# Side-chain changes in a helical minibinder against an MmcQ/YjbR family protein

The starting design was an 82-residue, three-helix minibinder set against an MmcQ/YjbR family DNA-binding protein from Acidobacteriaceae. All structures and effects reported here came from computational prediction, and none was measured.

Target sequence: MDAERARAFLLKMPHVVETLQWGNNLVFWVGDKAIGGKMFVLIDLDRGDKAIVSYAAGPERYGELLELDGLIPAPYMARIFWVAAGHWGAHKDSDWERELTAAYELTMRKLPPKVVRVLALPAAERKRVVAAARKAAKAKR

Starting design: NEEEEEEEEEEELIDEFMEAVEEIFEALQKLEKEGKIDPNSPEFIKLRKEFSKYVKKFFKAKSPKESKKVIKKLRKLLKKLR

Modelled complex:
């Protein structure tokens, strides 16, 4: 696994949106950020010494995952039960796909009801709502 | 339950922090693009150091109260840039 393959995998899941934040950090959201979607994966393209990828583990799996070699509390997100890996070899490719999918599913279940309603709209209506939210967010900056 | 409420509060604090950080980063980029600040000037370097200081303080915070204080300082920094 690597950053490009993980990105490609993540973007295939429904309603996943990528942003670039804090310089070279790829951040993946379930639901667009502008409508209140939630982060579930962060890839540090500058490759910090401690963590290159972080993901939502959740309170039930957090401790179990930290027992694995190559997994640590996420540097900034441990407060909300994220774990991180310092290298892609911490998991096999199929284990990465399973872990990233679990992070997606956990995050989908936590979405606010108003976000869920937007995601349930027909595609054309959803795109208009998201575009309007992005425009409104840009105007406030 | 209490654990879910605490988790939701921490997530809200992280969301507020990240929004403030992103807005500051964008404000600095805008100033650079408009030629209002030189990226190599002592002024710009000082602003980035102040920003980095508050980011580090947020992740060292041990309570929601400390976290909120840091977010407030980040919001003050943002006002100086706008």
């Amino acid at each position: 696994m690597d950053a490009e393959r993980a990105r490609a995998f993540l973007l295939k899941m429904p309603h996943v949106v990528e942003t670039l934040q804090w310089g070279n950090n790829l951040v993946f959201w379930v639901g667009d950020k502008a409508i209140g979607g939630k982060m579930f994966v962060l890839i540090d393209l500058d490759r910090g010494d401690k963590a290159i990828v972080s993901y939502a583990a959740g309170p039930e799996r957090y401790g179990e995952l930290l027992e694995l070699d190559g997994l640590i509390p996420a540097p900034y997100m441990a407060r909300i039960f994220w774990v991180a890996a310092g290298h892609w070899g911490a998991h096999k490719d199929s284990d990465w796909e399973r872990e990233l999918t679990a992070a997606y599913e956990l995050t989908m279940r936590k979405l606010p009801p108003k976000v869920v309603r937007v995601l349930a709209l027909p595609a054309a209506e959803r795109k208009r709502v998201v575009a309007a939210a992005r425009k409104a967010a840009k105007a406030k900056r | 339950n209490e654990e879910e409420e605490e988790e939701e509060e921490e997530e809200e604090l992280i969301d507020e922090f990240m929004e403030a950080v992103e807005e500051i980063f964008e404000a600095l980029q805008k100033l650079e693009k408009e030629g209002k600040i030189d990226p190599n000037s002592p002024e710009f370097i000082k602003l980035r150091k102040e920003f980095s200081k508050y980011v580090k303080k947020f992740f060292k915070a041990k309570s929601p109260k400390e976290s909120k204080k840091v977010i407030k300082k980040l919001r003050k920094l943002l006002k100086k840039l706008r």

The binder's first helix supplied most of the interface. Its Ile14, Met18, Val21 and Phe25 lay against a largely nonpolar target surface formed by Trp22, Gly23, Met39, Met77 and Ile80. Glutamates on either side of this patch paired with the target's Lys33, Arg79, Lys110 and Arg141. From the second helix, Phe59 rested on target Tyr76, while the backbone of Phe58 and the third helix's Ser67 hydrogen-bonded to target Arg79.

Each variant was built on the best design so far, called the template, and compared with it.

## 1. F59N

As a variant of the starting design, F59N was predicted to be a stronger binder. In the second helix, Phe59 had lain against target Tyr76, whereas Asn59 hydrogen-bonded to the backbone of target Pro75. Binder Val55 now met Tyr76, and Ile14 shifted from target Met77 to Arg79, although Glu11 lost its contacts with Ile80 and Lys110. A small amide may suit the exposed backbone of this target loop better than a bulky ring does. The variant became the template.

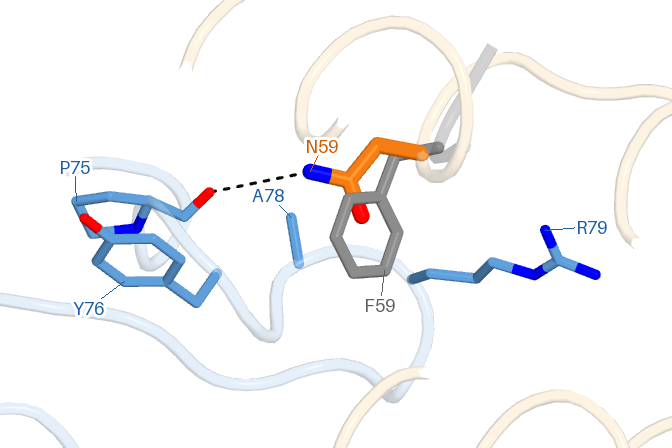
F59N near target Pro75, Tyr76 and Arg79, with the old binder laid onto the new pose and the old side chain in gray, the new one in orange and target residues in blue. Only one of the repeated predictions is pictured each time, with dashes for its possible hydrogen bonds; the text counts only contacts that most of the models share.

## 2. V55K

With V55K, predicted binding improved over the template. Lysine, like valine, leaned on target Tyr76 from the second helix, and its long methylene chain may cover the ring better while leaving the charge in solvent. Binder Glu7 gained contacts with target Phe81 and Lys110, and Glu11 returned to Ile80. The gain came despite several losses, including the bond from Asn59 to Pro75. V55K was carried forward.

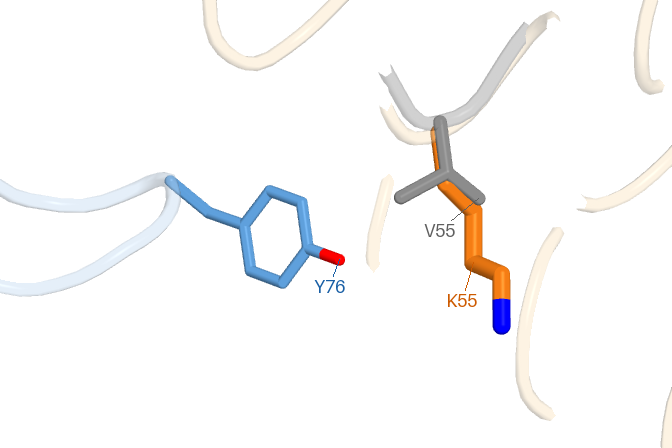
V55K beside target Tyr76, with the old binder laid onto the new pose.

## 3. E11K and A61V

With E11K and A61V, the modelled association seemed to deteriorate. In the first helix, Glu11 had formed salt bridges with target Lys38 and Lys110; Lys11 kept only the contact with Ile80. In the loop after the second helix, Ala61 had bonded through its backbone to target Arg79, which Val61 only grazed. Binder Glu22 and Lys55 also slipped off target Trp22 and Tyr76, respectively. Placing a positive charge near two lysines was a plausible cost, but neither change was tested alone, and both were dropped.

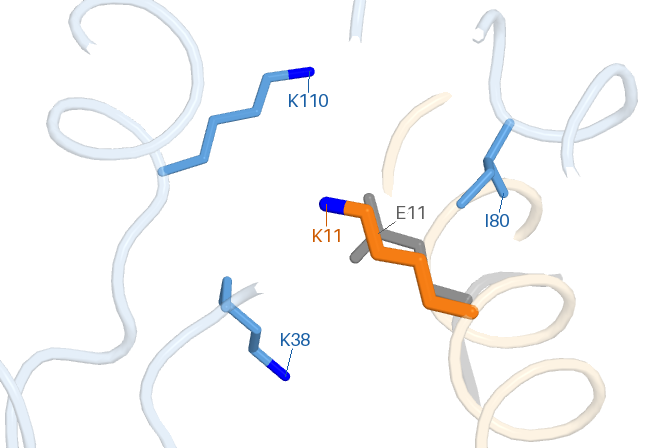
E11K near target Lys38, Ile80 and Lys110.

## 4. A61Q

The A61Q variant's predicted binding paralleled that of the template. Glutamine preserved the backbone hydrogen bond to target Arg79, an interaction that needs no particular side chain as long as the loop holds its shape. Binder Glu19 gained a salt bridge to target Arg141 without evident benefit. Ala61 was retained.

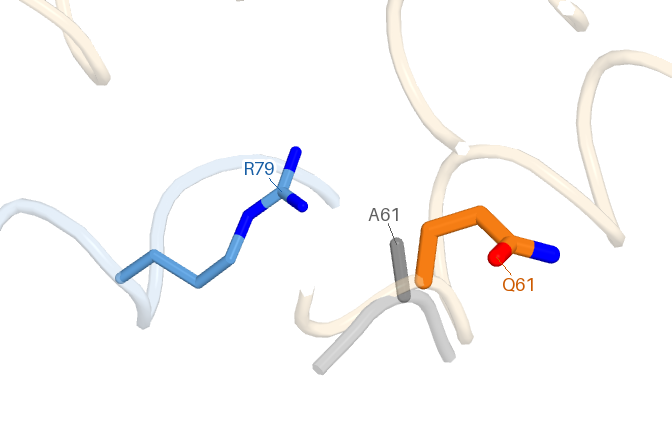
A61Q beside target Arg79.

## 5. M18F and P39L

Taken together, M18F and P39L appeared to favor binding in the prediction. Midway along the first helix, Met18 had touched target Trp22, Tyr76 and Met77. Phe18 kept these partners, reached Met39 and added a backbone hydrogen bond to Trp22. A rigid ring plausibly fills this aromatic and methionine-rich site more completely. Binder position 39, in a loop, had no lasting target contact as proline or leucine, but an indirect contribution could not be excluded. Both changes entered the template.

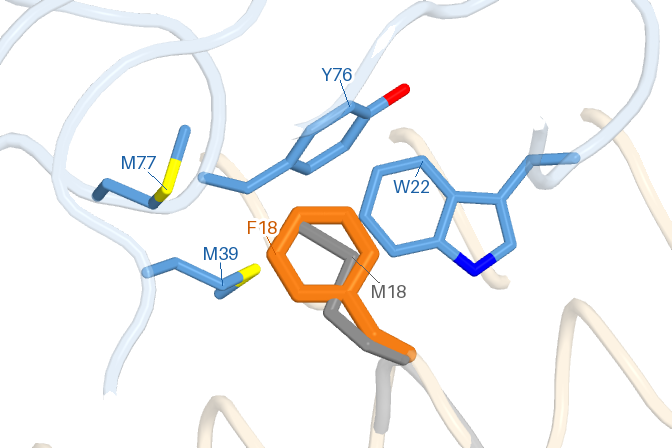
M18F among target Trp22, Met39, Tyr76 and Met77.

## 6. K55N and N59R

The variant carrying K55N and N59R was predicted to be a weaker binder than the template. Asn55 scarcely reached target Tyr76, on which Lys55 had rested. In the current template, Asn59 both touched Tyr76 and hydrogen-bonded to its backbone; Arg59 lay against Pro75 and Tyr76 without that bond. Binder Glu22 also left target Trp22 for salt bridges with Lys33 and Arg141. A looser hold on Tyr76 may explain the decline, although the two changes could not be separated. Neither was kept.

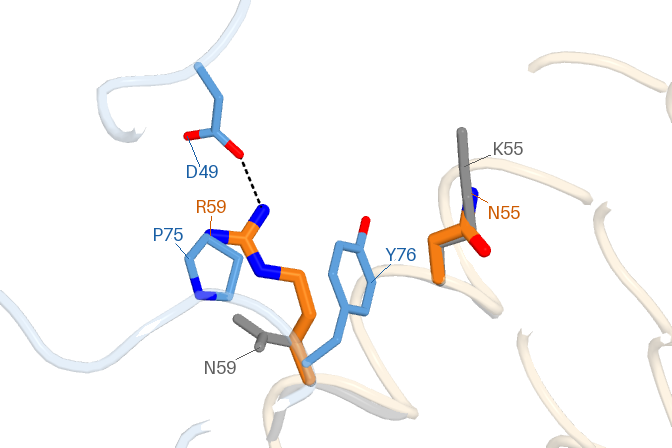
K55N and N59R near target Asp49, Pro75 and Tyr76.

## 7. I14V

Modelled binding improved over the template with I14V. In the first helix, Ile14 had contacted target Met77 and Ile80, whereas valine, one carbon smaller, touched only Ile80. The contacts did not explain the gain. One possibility was that a smaller side chain, a helical turn from the newly enlarged residue 18, let the helix settle more comfortably. This variant became the template.

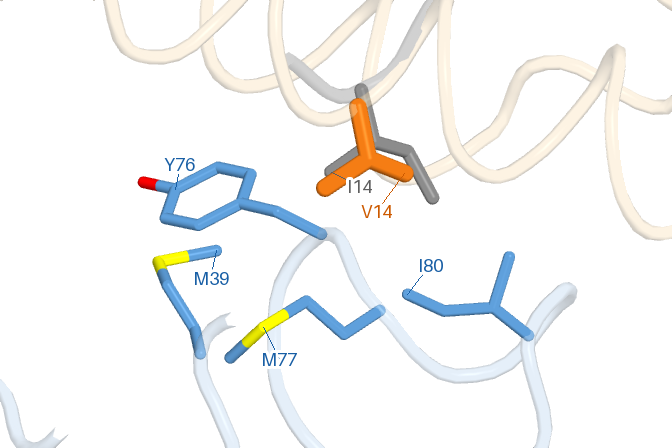
I14V near target Met39, Tyr76, Met77 and Ile80.

## 8. E22D and L81V

With E22D and L81V, the predicted association seemed to hold. Binder Glu22, in the first helix, had lain against target Trp22 and hydrogen-bonded to its backbone. The shorter Asp22 paired with target Arg141 instead, while binder Glu19 gained salt bridges to Lys33 and Arg141. These new charge pairs may have offset the lost contacts. Position 81, in the third helix, made no persistent target contact before or after. The template was unchanged.

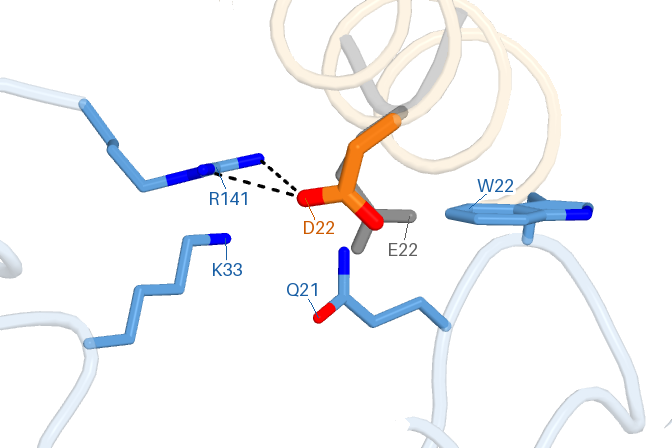
E22D near target Gln21, Trp22, Lys33 and Arg141.

## 9. F25R

The F25R variant roughly matched the template in computed binding. Arg25 lay across target Trp22 and Gly23, as the phenylalanine had. Binder Val21 lost touch with Trp22, and Glu19 paired with target Lys33. Arginine's long chain and flat guanidinium group can both lie against an aromatic ring, which may be why this first-helix position tolerated a charge. Phe25 was retained.

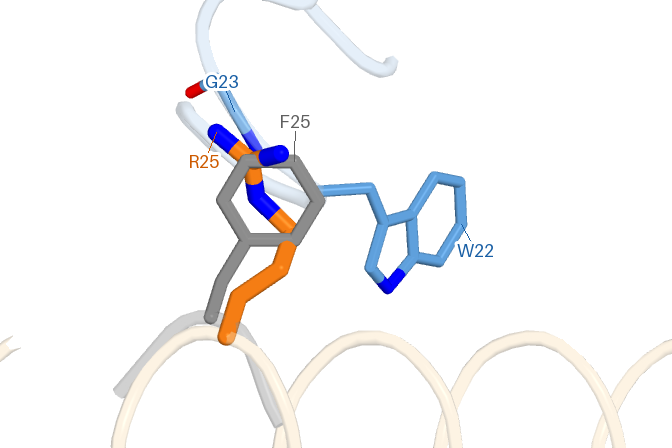
F25R beside target Trp22 and Gly23.

## 10. A61L

On its own, A61L appeared neutral for predicted binding. The loop's backbone bond to target Arg79 survived, as it had with glutamine. Binder Val14 and Phe58 moved against Arg79, while Glu10 ceased to lean on it and Phe58 left Tyr76. These exchanges apparently balanced out, and the change was not adopted.

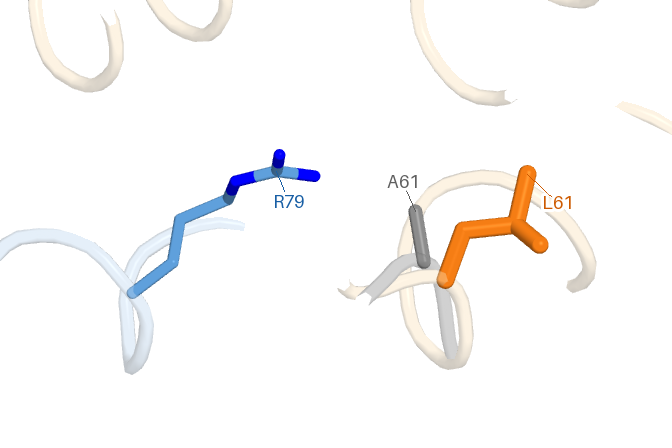
A61L beside target Arg79.

## 11. E22V

E22V was predicted to make the template a weaker binder. Valine still touched target Trp22 but could not hydrogen-bond to its backbone. Unlike aspartate, it also offered no charge to pair with nearby basic residues, and it is a poorer helix former than glutamate. The position therefore seemed to need a polar interaction, with nonpolar contact alone being insufficient. Glu22 stayed.

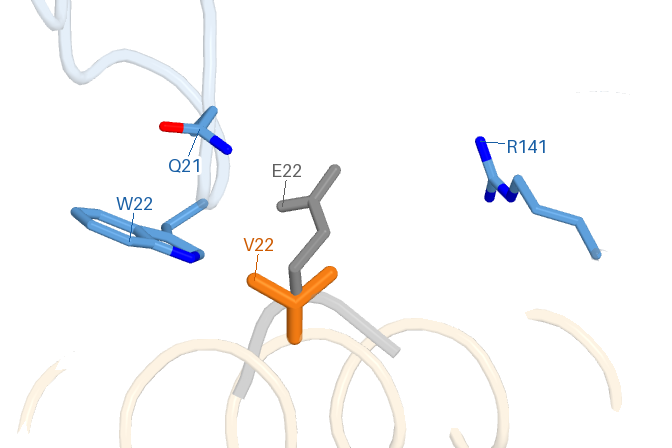
E22V near target Gln21, Trp22 and Arg141.

## 12. F17R

With F17R, predicted binding deteriorated sharply. Phe17, in the first helix, had rested against target Tyr76. Arginine kept that contact and added a hydrogen bond to the Tyr76 backbone, but the surrounding interface rearranged. Binder Val21 and Phe25 lost target Trp22, and Phe18 lost Met39, while Val14 and Asp15 moved onto Trp22. This suggested that the phenyl ring helped to position the whole helix, a role for which an extra hydrogen bond could not compensate. The change was discarded.

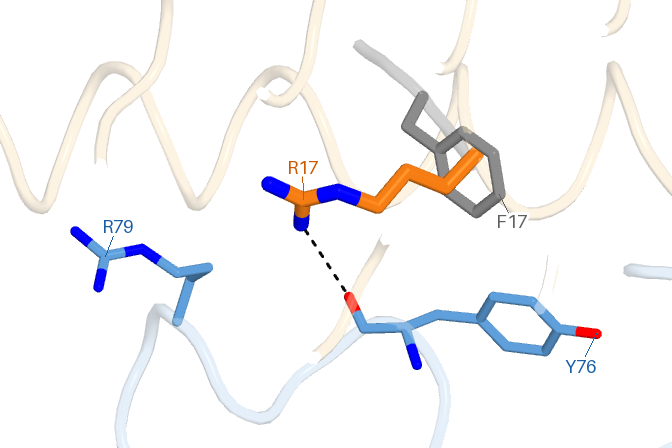
F17R near target Tyr76 and Arg79.

## 13. F58S

With F58S, the modelled association seemed to weaken. Phe58 had reached from the second helix to target Tyr76, whereas serine made no sustained contact with the target. Binder Asn59 gained a contact with target Pro75, but this probably did little to replace the nonpolar surface lost beside the tyrosine. Phe58 was retained.

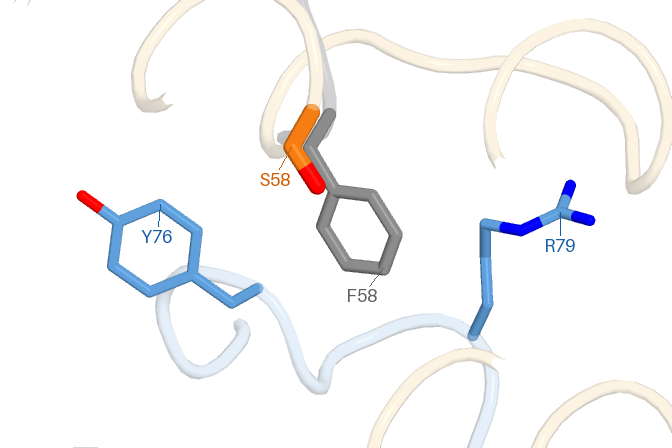
F58S near target Tyr76 and Arg79.

## 14. V21A and L47Y

The variant with V21A and L47Y was on a par with the template in predicted binding. In the first helix, Ala21 only brushed target Trp22, which valine had contacted firmly, and binder Glu22 gained a contact with target Gln21. Position 47, in the second helix, had no regular target partner as either residue. The valine contact thus seemed dispensable, unless the tyrosine masked its loss. Neither change was carried forward.

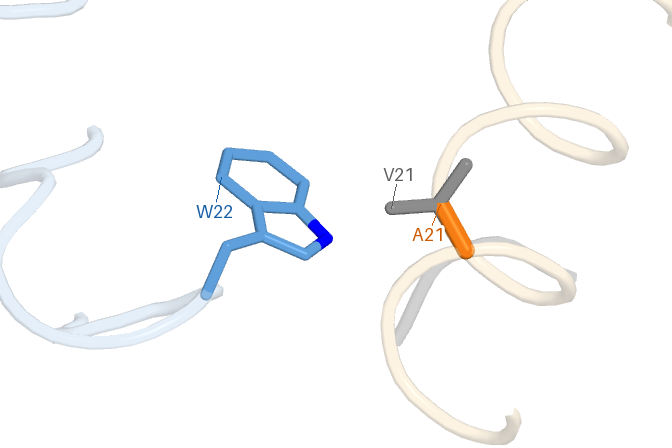
V21A beside target Trp22.

## 15. E7R and E22D

In combination, E7R and E22D appeared to leave computed binding about the same. Near the start of the first helix, Arg7 gave up the glutamate's salt bridge to target Lys110 and lay against target Pro59. Asp22 lost the backbone bond to target Trp22 but still touched that residue and paired with Lys33 and Arg141. Binder Glu19 also paired with Arg141. As in variant 8, new salt bridges may have made up for the losses. The template was kept.

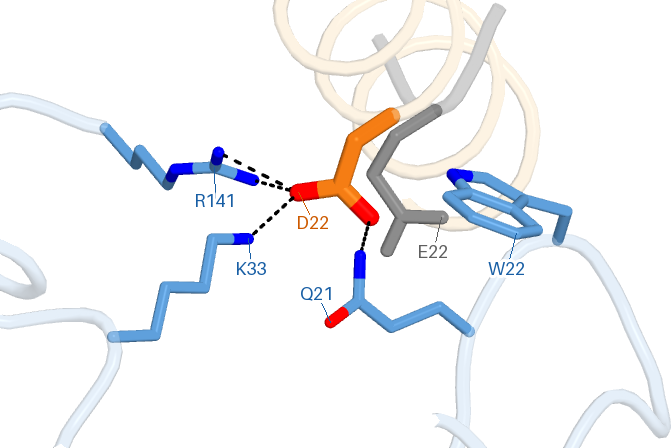
E22D near target Gln21, Trp22, Lys33 and Arg141.

## 16. F17Y and E22H

The variant combining F17Y and E22H was predicted to be a much weaker binder than the template. Tyr17 still met target Tyr76, and His22 lay against target Gln21 and Trp22 without the glutamate's backbone bond. Binder Lys55 lost Tyr76 and Glu10 no longer leaned on Arg79, although Glu19 paired with Lys33. An added hydroxyl may have disturbed the fit around Tyr76, and the acid at position 22 was gone. Both positions had been sensitive to single changes, so the loss could not be assigned to either. Both changes were dropped.

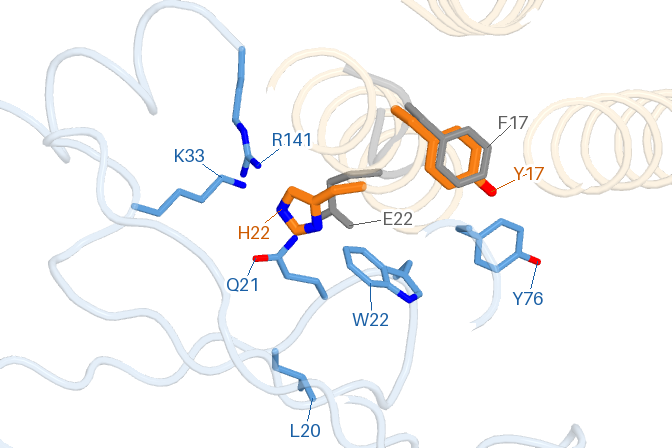
F17Y and E22H near target Gln21, Trp22, Lys33, Tyr76 and Arg141.

## The resulting design and what the target favored

The best design was variant 7, which carried I14V, M18F, P39L, V55K and F59N. It was predicted to bind far better than the starting design, with a confidently modelled interface.

Final design: NEEEEEEEEEEELVDEFFEAVEEIFEALQKLEKEGKIDLNSPEFIKLRKEFSKYKKKFNKAKSPKESKKVIKKLRKLLKKLR

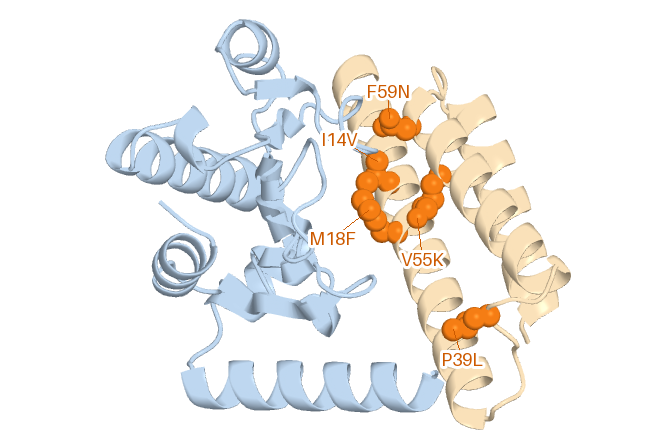
The final complex, with the target in pale blue, the binder in pale orange and side chains that differ from the start as orange spheres.

The predictions favored a binder that enclosed target Tyr76 and covered the neighboring Trp22 and methionines. Phenylalanines at binder positions 17, 18 and 58 supplied this surface, although Phe18 was introduced only together with Leu39. Around them, the preferred residues were a small nonpolar valine at 14, a long lysine at 55 and an asparagine at 59 able to bond to the target's loop backbone.

The target's basic rim was met by binder glutamates at 7, 10, 11 and 26. Position 22 did best with an acid, with aspartate matching glutamate in both paired variants. The predictions were more permissive at 25, which accepted arginine, and at 61, where glutamine and leucine preserved the backbone bond to Arg79. Positions 7 and 21 also tolerated changes made in pairs.

The predictions argued most directly against arginine at 17, serine at 58 and valine at 22. The pairs F17Y with E22H, E11K with A61V, and K55N with N59R were also disfavored. Extra hydrogen bonds or salt bridges did not reliably improve predicted binding, particularly when the packing around Tyr76 and Trp22 was disturbed.